Student: What surface does the binder cover on this target, an NTF2 domain-containing protein from Cyanophyceae?

Target: MSITPTSSSGLLIDIDGIEEPTIAAYFSGLNSGEFAATAELFAQSGRLEPPFENPIEGREAIAKYLATEAKGMTFCPESGAMLLKDSELTQYHVQGKVKTNYFTINVSWLMQLNTDKEILLVEVKLLAALEELLKFSK

Starting binder: GILKITFRGVTVSYPVDDDFTEEEIEEIKKEIEEFFEEFEKEHGDVEMTKLQIAMFIFVIIQAFVEYYKKLNQ

Structure prediction before any mutation:
């Protein structure tokens, strides 16, 4: 793992099926409480789409949102895949869990990066409803 | 149908299967409200962000809806 081109800090986030260091840096930044640094991973006009809110656009607004809302949570990406790649962007799907002192929930992230490896979009969706239905439908 | 829960000023709307009657939805809603009333008695001084509250509501709704789906089988 030490040879993988991760972010400059030597992050240890490992997401099965994802090789892109920017994605690992996003989750590591959230988990370390480095919300301003995490927001800097976005393009200037990048967008965060949280599960219950209107889109958050731009680095300053994203940093403020993350500092207000994402504290006290542990982000646990587990696996993912590249969904598409063209000349303008690369799109990834990541799934895993988010944990607090009171609950754990299954989550998926849709992430788009531009050719400079800046984040254009992080869309957050809660997965637990579908998986719970499948688990109990038998 | 739609299950709508408010806790600590945060509201989450959750669509439920057409298999649930309006009476069943209201019953589930009351059970969830009682759960949150008990949670506040035990943990009312615990701070939660708006996002954490919304996610917590979502998780609790799922747990109760899945429980009631098993009862209907």
């Amino acid at each position: 793992m030490s040879i993988t081109p991760t972010s400059s800090s030597g992050l240890l986030i490992d997401i099965d099926g994802i090789e892109e260091p920017t994605i690992a840096a996003y989750f590591s930044g959230l988990n370390s409480g480095e919300f301003a640094a995490t927001a800097e991973l976005f393009a200037q006009s990048g967008r965060l789409e949280p599960p219950f809110e209107n889109p958050i656009e731009g680095r300053e607004a994203i940093a403020k949102y993350l500092a207000t809302e994402a504290k006290g949570m542990t982000f646990c990406p587990e696996s993912g895949a590249m969904l598409l790649k063209d000349s303008e962007l690369t799109q990834y799907h990541v799934q895993g869990k988010v944990k607090t002192n009171y609950f754990t929930i299954n989550v998926s992230w849709l992430m788009q990066l531009n050719t400079d490896k800046e984040i254009l979009l992080v869309e957050v969706k809660l997965l637990a409803a579908l998986e719970e239905l499948l688990k109990f439908s038998k | 149908g739609i299950l709508k829960i408010t806790f600590r000023g945060v509201t989450v709307s959750y669509p439920v299967d057409d298999d649930f009657t309006e009476e069943e939805i209201e019953e589930i809603k009351k059970e969830i409200e009682e759960f949150f009333e008990e949670f506040e008695k035990e943990h009312g001084d615990v701070e939660m962000t708006k996002l954490q509250i919304a996610m917590f509501i979502f998780v609790i709704i799922q747990a109760f809806v899945e429980y009631y789906k098993k009862l209907n089988q």

Tutor: A largely hydrophobic patch of strands and loops, including the target's Phe52, Met73, Phe103, Ile105 and Leu126, with Glu69 on a bordering helix. The binder meets it mainly with its second helix. All structures here are computer models, and effects on binding are predicted by scoring them, not measured.

Student: What happens when the binder takes the replacements F39I, F56M and Q62F?

Tutor: That variant scores below the starting design, which remains the running best. Ile39 trades the target's Tyr102 for Phe136, Met56 keeps Phe103 and adds Phe136, and Phe62 reaches Ala129 as well as Ala128. The new contacts may not make up for two lost aromatic rings.

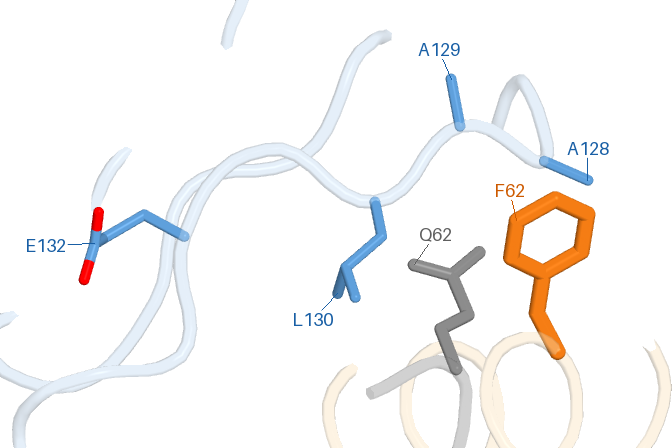
Q62F near the target's Ala128 and Ala129, with the old side chain gray, the new one orange and target residues blue. These views use one predicted model apiece and draw its polar contacts as dashes; the text follows the consensus of the predictions, so the two can differ.

Student: And V46I, T49W and A54I?

Tutor: Inferior by the score. Ile46 and Ile54 keep their partners, but the binder's Thr49 hydrogen-bonds to the backbone of the target's Glu69, whereas Trp49 only rests against Thr68. Binder Gln52 also loses its bond to Gly72. Those polar links probably matter more than added bulk.

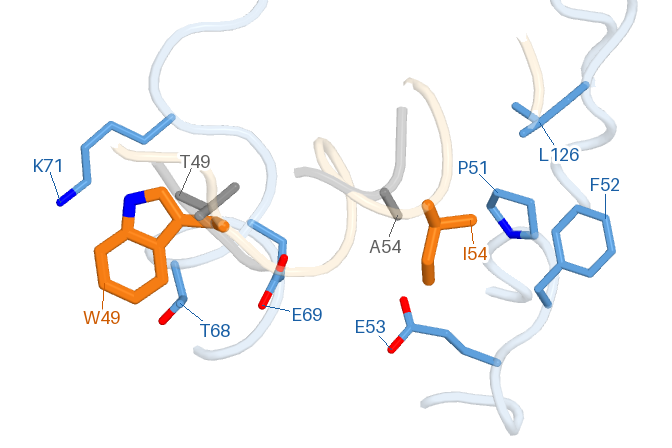
T49W and A54I with the target's Phe52, Glu53, Thr68 and Glu69.

Student: What about K50N, F56I and K70V?

Tutor: The variant scores below the running best. Asn50 preserves the backbone bond to the target's Glu69, and position 70 has no steady partner either way. Ile56 still meets the target's Phe103, perhaps less well than a ring does, but the contacts offer no clear explanation.

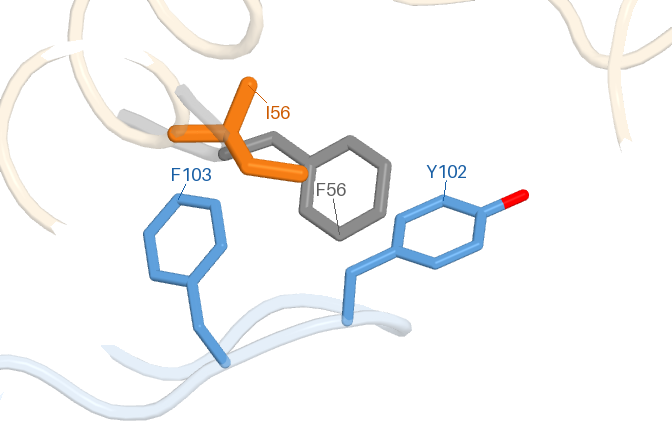
F56I beside the target's Tyr102 and Phe103.

Student: How do K50P, F56L and Q62S fare?

Tutor: They score far below it. Leu56 and Ser62 keep the target's Phe103 and Ala128. Proline, however, has no backbone NH to donate, and position 50 loses its bond to the target's Glu69, as does the binder's Thr49. Disrupting this anchor at the start of the helix is the likeliest cause.

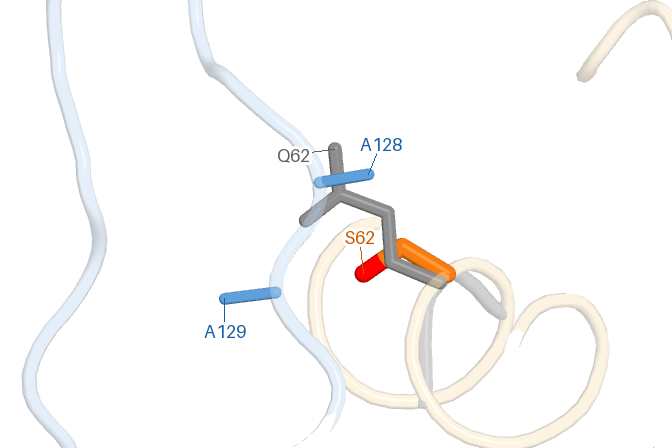
Q62S near the target's Ala128 and Ala129, with the old binder laid onto the new pose.

Student: Suppose we make F39R, L51F and E66P?

Tutor: By the score, that is far inferior. Arg39 gains a salt bridge to the target's Glu132, but the binder shifts. Unlike Leu51, Phe51 has neither the target's Met73 nor the backbone bond to Glu69, and binder Thr49 also lets go of Glu69. Pro66 may distort the helix too, so the blame is hard to assign.

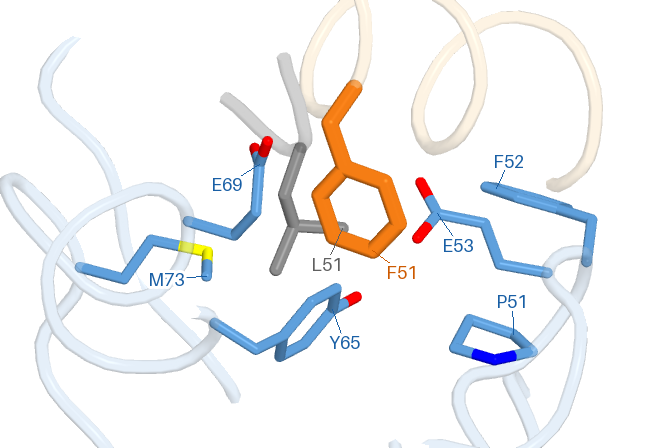
L51F among the target's Pro51, Phe52, Glu69 and Met73.

Student: What do Y14M, A54W and F58I do?

Tutor: This variant scores below the running best. The binder's Phe58 spans the target's Phe52, Ile105 and Leu126, while Ile58 reaches only Phe52. Trp54 finds no new partner, and position 14 has no steady one. The smaller residue at 58 seems to leave hydrophobic surface uncovered.

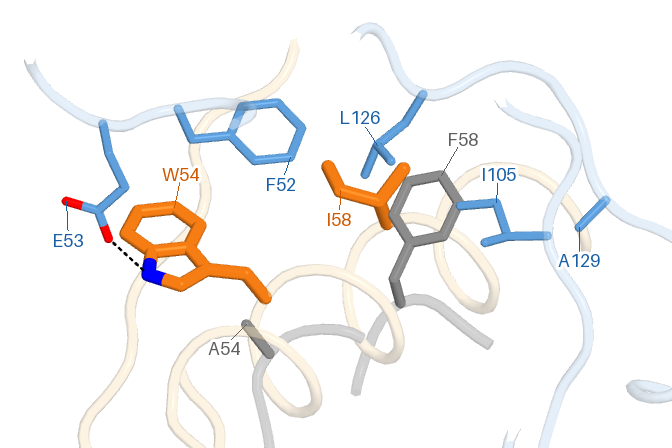
F58I and A54W with the target's Phe52, Ile105 and Leu126.

Student: And V46I with V59N?

Tutor: The pair is inferior by the score. Both positions keep their target partners, Tyr102 and Ile105 respectively. Asn59 puts an amide against hydrocarbon, plausibly giving up water without a compensating hydrogen bond, though Ile46 could contribute too.

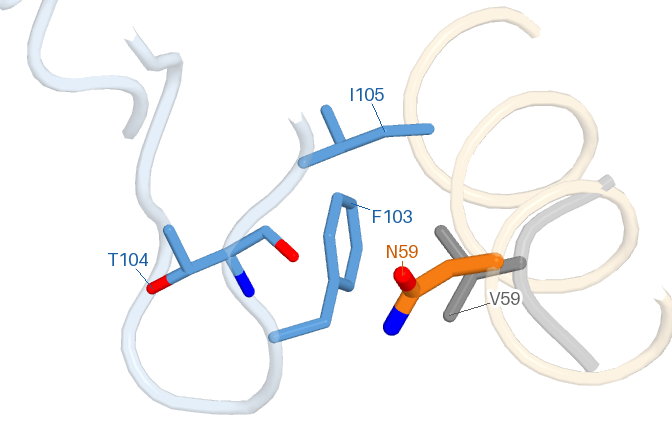
V59N next to the target's Phe103 and Ile105.

Student: Where do V12N, Q52D and Q62Y land?

Tutor: Far below the running best in score. The binder's Gln52 bonds to the backbone of the target's Lys71 and Gly72. Asp52 is shorter, cannot donate those bonds and only grazes Met73, Thr100 and Phe103. Asn12 also sets a polar group against the target's Phe52. Tyr62 adds target Leu130, evidently too little to compensate.

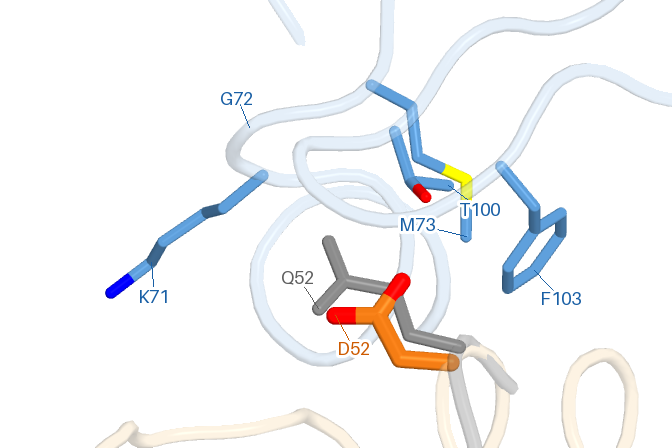
Q52D near the target's Lys71, Gly72, Met73 and Thr100.

Student: How about Q52Y and F58V?

Tutor: That variant scores below the running best. Tyr52 bonds to the target's Thr100 and contacts Tyr102 and Phe103, but gives up both backbone bonds. Val58, like isoleucine earlier, loses the target's Ile105 and Leu126. Either loss could account for the result.

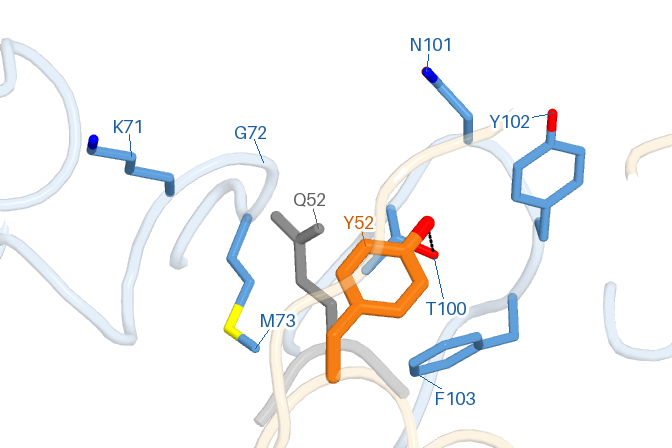
Q52Y with the target's Lys71, Gly72, Thr100, Tyr102 and Phe103.

Student: What comes of V12L, L51R and F58M?

Tutor: A far inferior variant by the score. The binder cannot be placed reliably, so there are no new contacts to read. Leu51 sits against the target's Pro51 and Met73, where a long, charged arginine would probably fit poorly, but all three replacements alter contact positions.

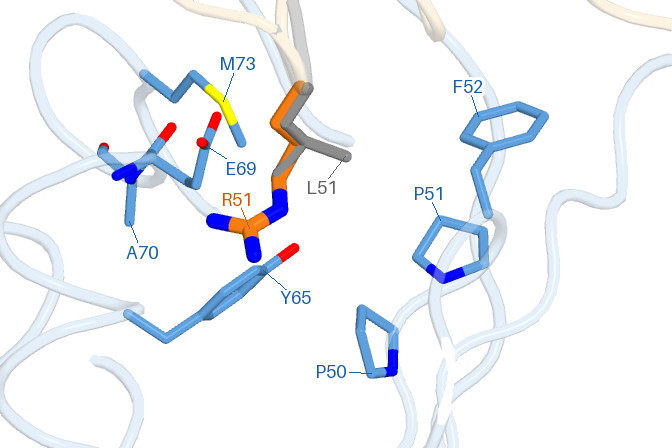
L51R near the target's Pro51, Glu69 and Met73, with the variant laid onto the earlier design's pose.

Student: And L51F paired with F58I?

Tutor: It scores far below the running best, and its placement is again uncertain. Compared with the original residues, a rigid ring may crowd the space beside the target's Met73, while Ile58 may cover less of Ile105 and Leu126. Neither replacement is tested alone.

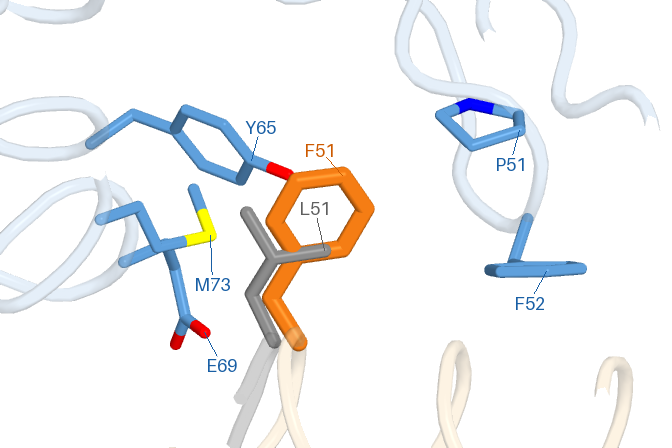
L51F beside the target's Pro51, Tyr65 and Met73.

Student: What about M55K and E66D?

Tutor: Far inferior by the score, with no dependable model of the complex. The binder's Met55 lies against the target's Val98, Phe103 and Leu126, whereas Glu66 has no steady partner. Burying lysine's charge is the likelier problem, although aspartate also suits helices less well than glutamate.

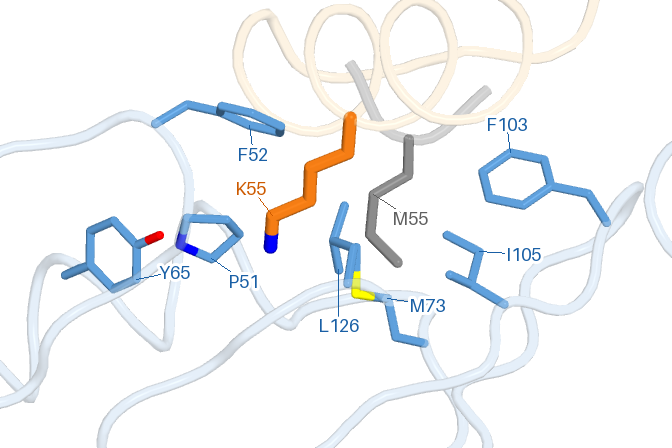
M55K among the target's Met73, Phe103, Ile105 and Leu126.

Student: How do F35Y, V46A and V59L turn out?

Tutor: This variant scores above the starting design and becomes the running best. Leu59 keeps the target's Ile105 and extends to Phe103 and Glu132. Tyr35 reaches target Phe136, where Phe35 has no steady contact, and Ala46 retains Tyr102. Wider hydrophobic coverage may outweigh what is lost, namely the binder's Gln52 bond to Gly72 and its Phe58 contact with Ile105. No single replacement can take the credit.

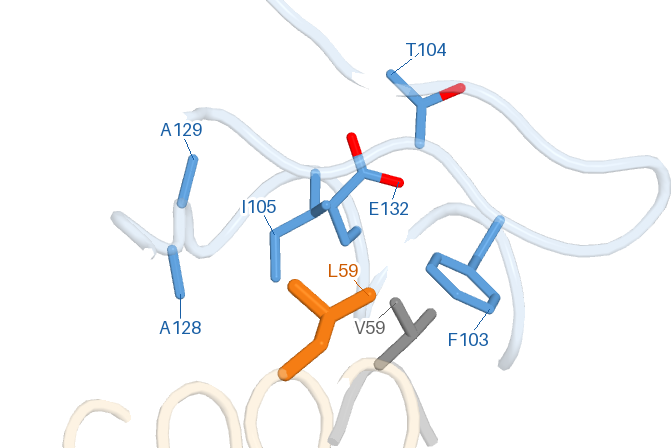
V59L with the target's Phe103, Ile105 and Glu132.

Student: From there, what do Q62S and Y67L do?

Tutor: The result is superior by the score, so both join the running best. Gln62 now bonds to the backbone of the target's Ala128, and Ser62 bonds to that of Ala129 instead. Tyr67 only brushes target Leu133, while Leu67 lies against Glu131, and binder Ala63 gains Leu134. Smaller side chains may let the helix settle closer. Q62S also appears in the poor variant with Pro50, a reminder that a group's outcome cannot be assigned to each member.

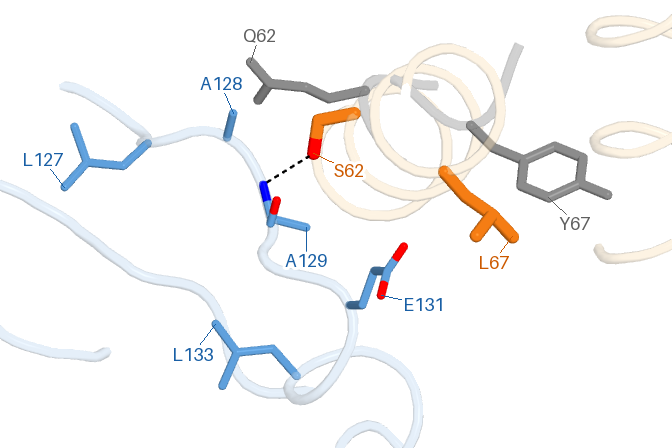
Q62S and Y67L near the target's Ala128, Ala129, Glu131 and Leu133.

Student: And K50R, A63S and K70L?

Tutor: They score about level with the running best, which stays. Arg50 keeps the backbone bond to the target's Glu69, and Ser63 trades Leu134 for Leu133 and Phe136. Leu70 drops the salt bridge Lys70 now makes with target Glu131, and binder Ser62 loses its hydrogen bond. These links may be modest or offset by the new contacts.

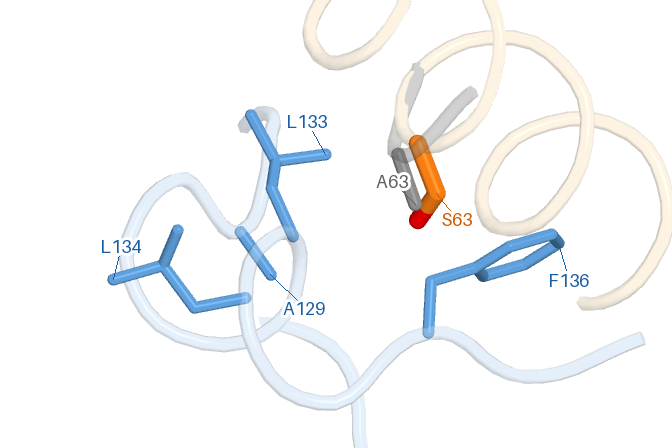
A63S with the target's Leu133, Leu134 and Phe136.

Student: What about E24D and E34A?

Tutor: The score is essentially unchanged, and neither is kept. Both lie in the binder's first helix, with no steady target contact before or after. Binder Ala63 loses the target's Leu134 at no evident cost.

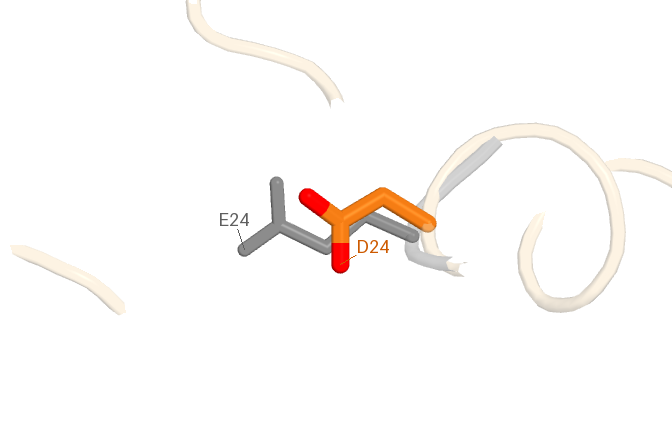
E24D, with no target residue close enough to be drawn.

Student: Which design is best overall?

Tutor: The one carrying F35Y, V46A, V59L, Q62S and Y67L. It scores above the start, and its interface is predicted with confidence.

Final binder: GILKITFRGVTVSYPVDDDFTEEEIEEIKKEIEEYFEEFEKEHGDAEMTKLQIAMFIFLIISAFVELYKKLNQ

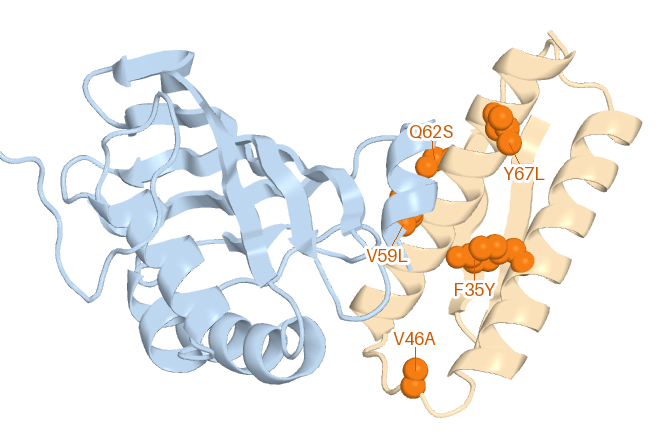
The final complex, target pale blue and binder pale orange, with side chains that differ from the start as orange spheres.

Student: So what does this target want from a binder?

Tutor: The predictions favor a helix whose hydrophobic face, Leu51, Met55, Phe56, Phe58 and Leu59, covers the target's Phe52, Met73, Phe103, Ile105 and Leu126. At its start, they favor Thr49 and the backbone of positions 50 and 51 bonding to the target's Glu69, with Gln52 bonding to the backbone of Lys71. Further along, a small Ser62 and an aliphatic Leu67 suit the target's stretch from Ala128 to Glu131.

Since replacements come in groups, the warnings are inferences. In the binder, avoid charge at 51 or 55, a ring at 51, proline at 50, aspartate at 52, smaller side chains at 56 or 58, and a polar one at 59.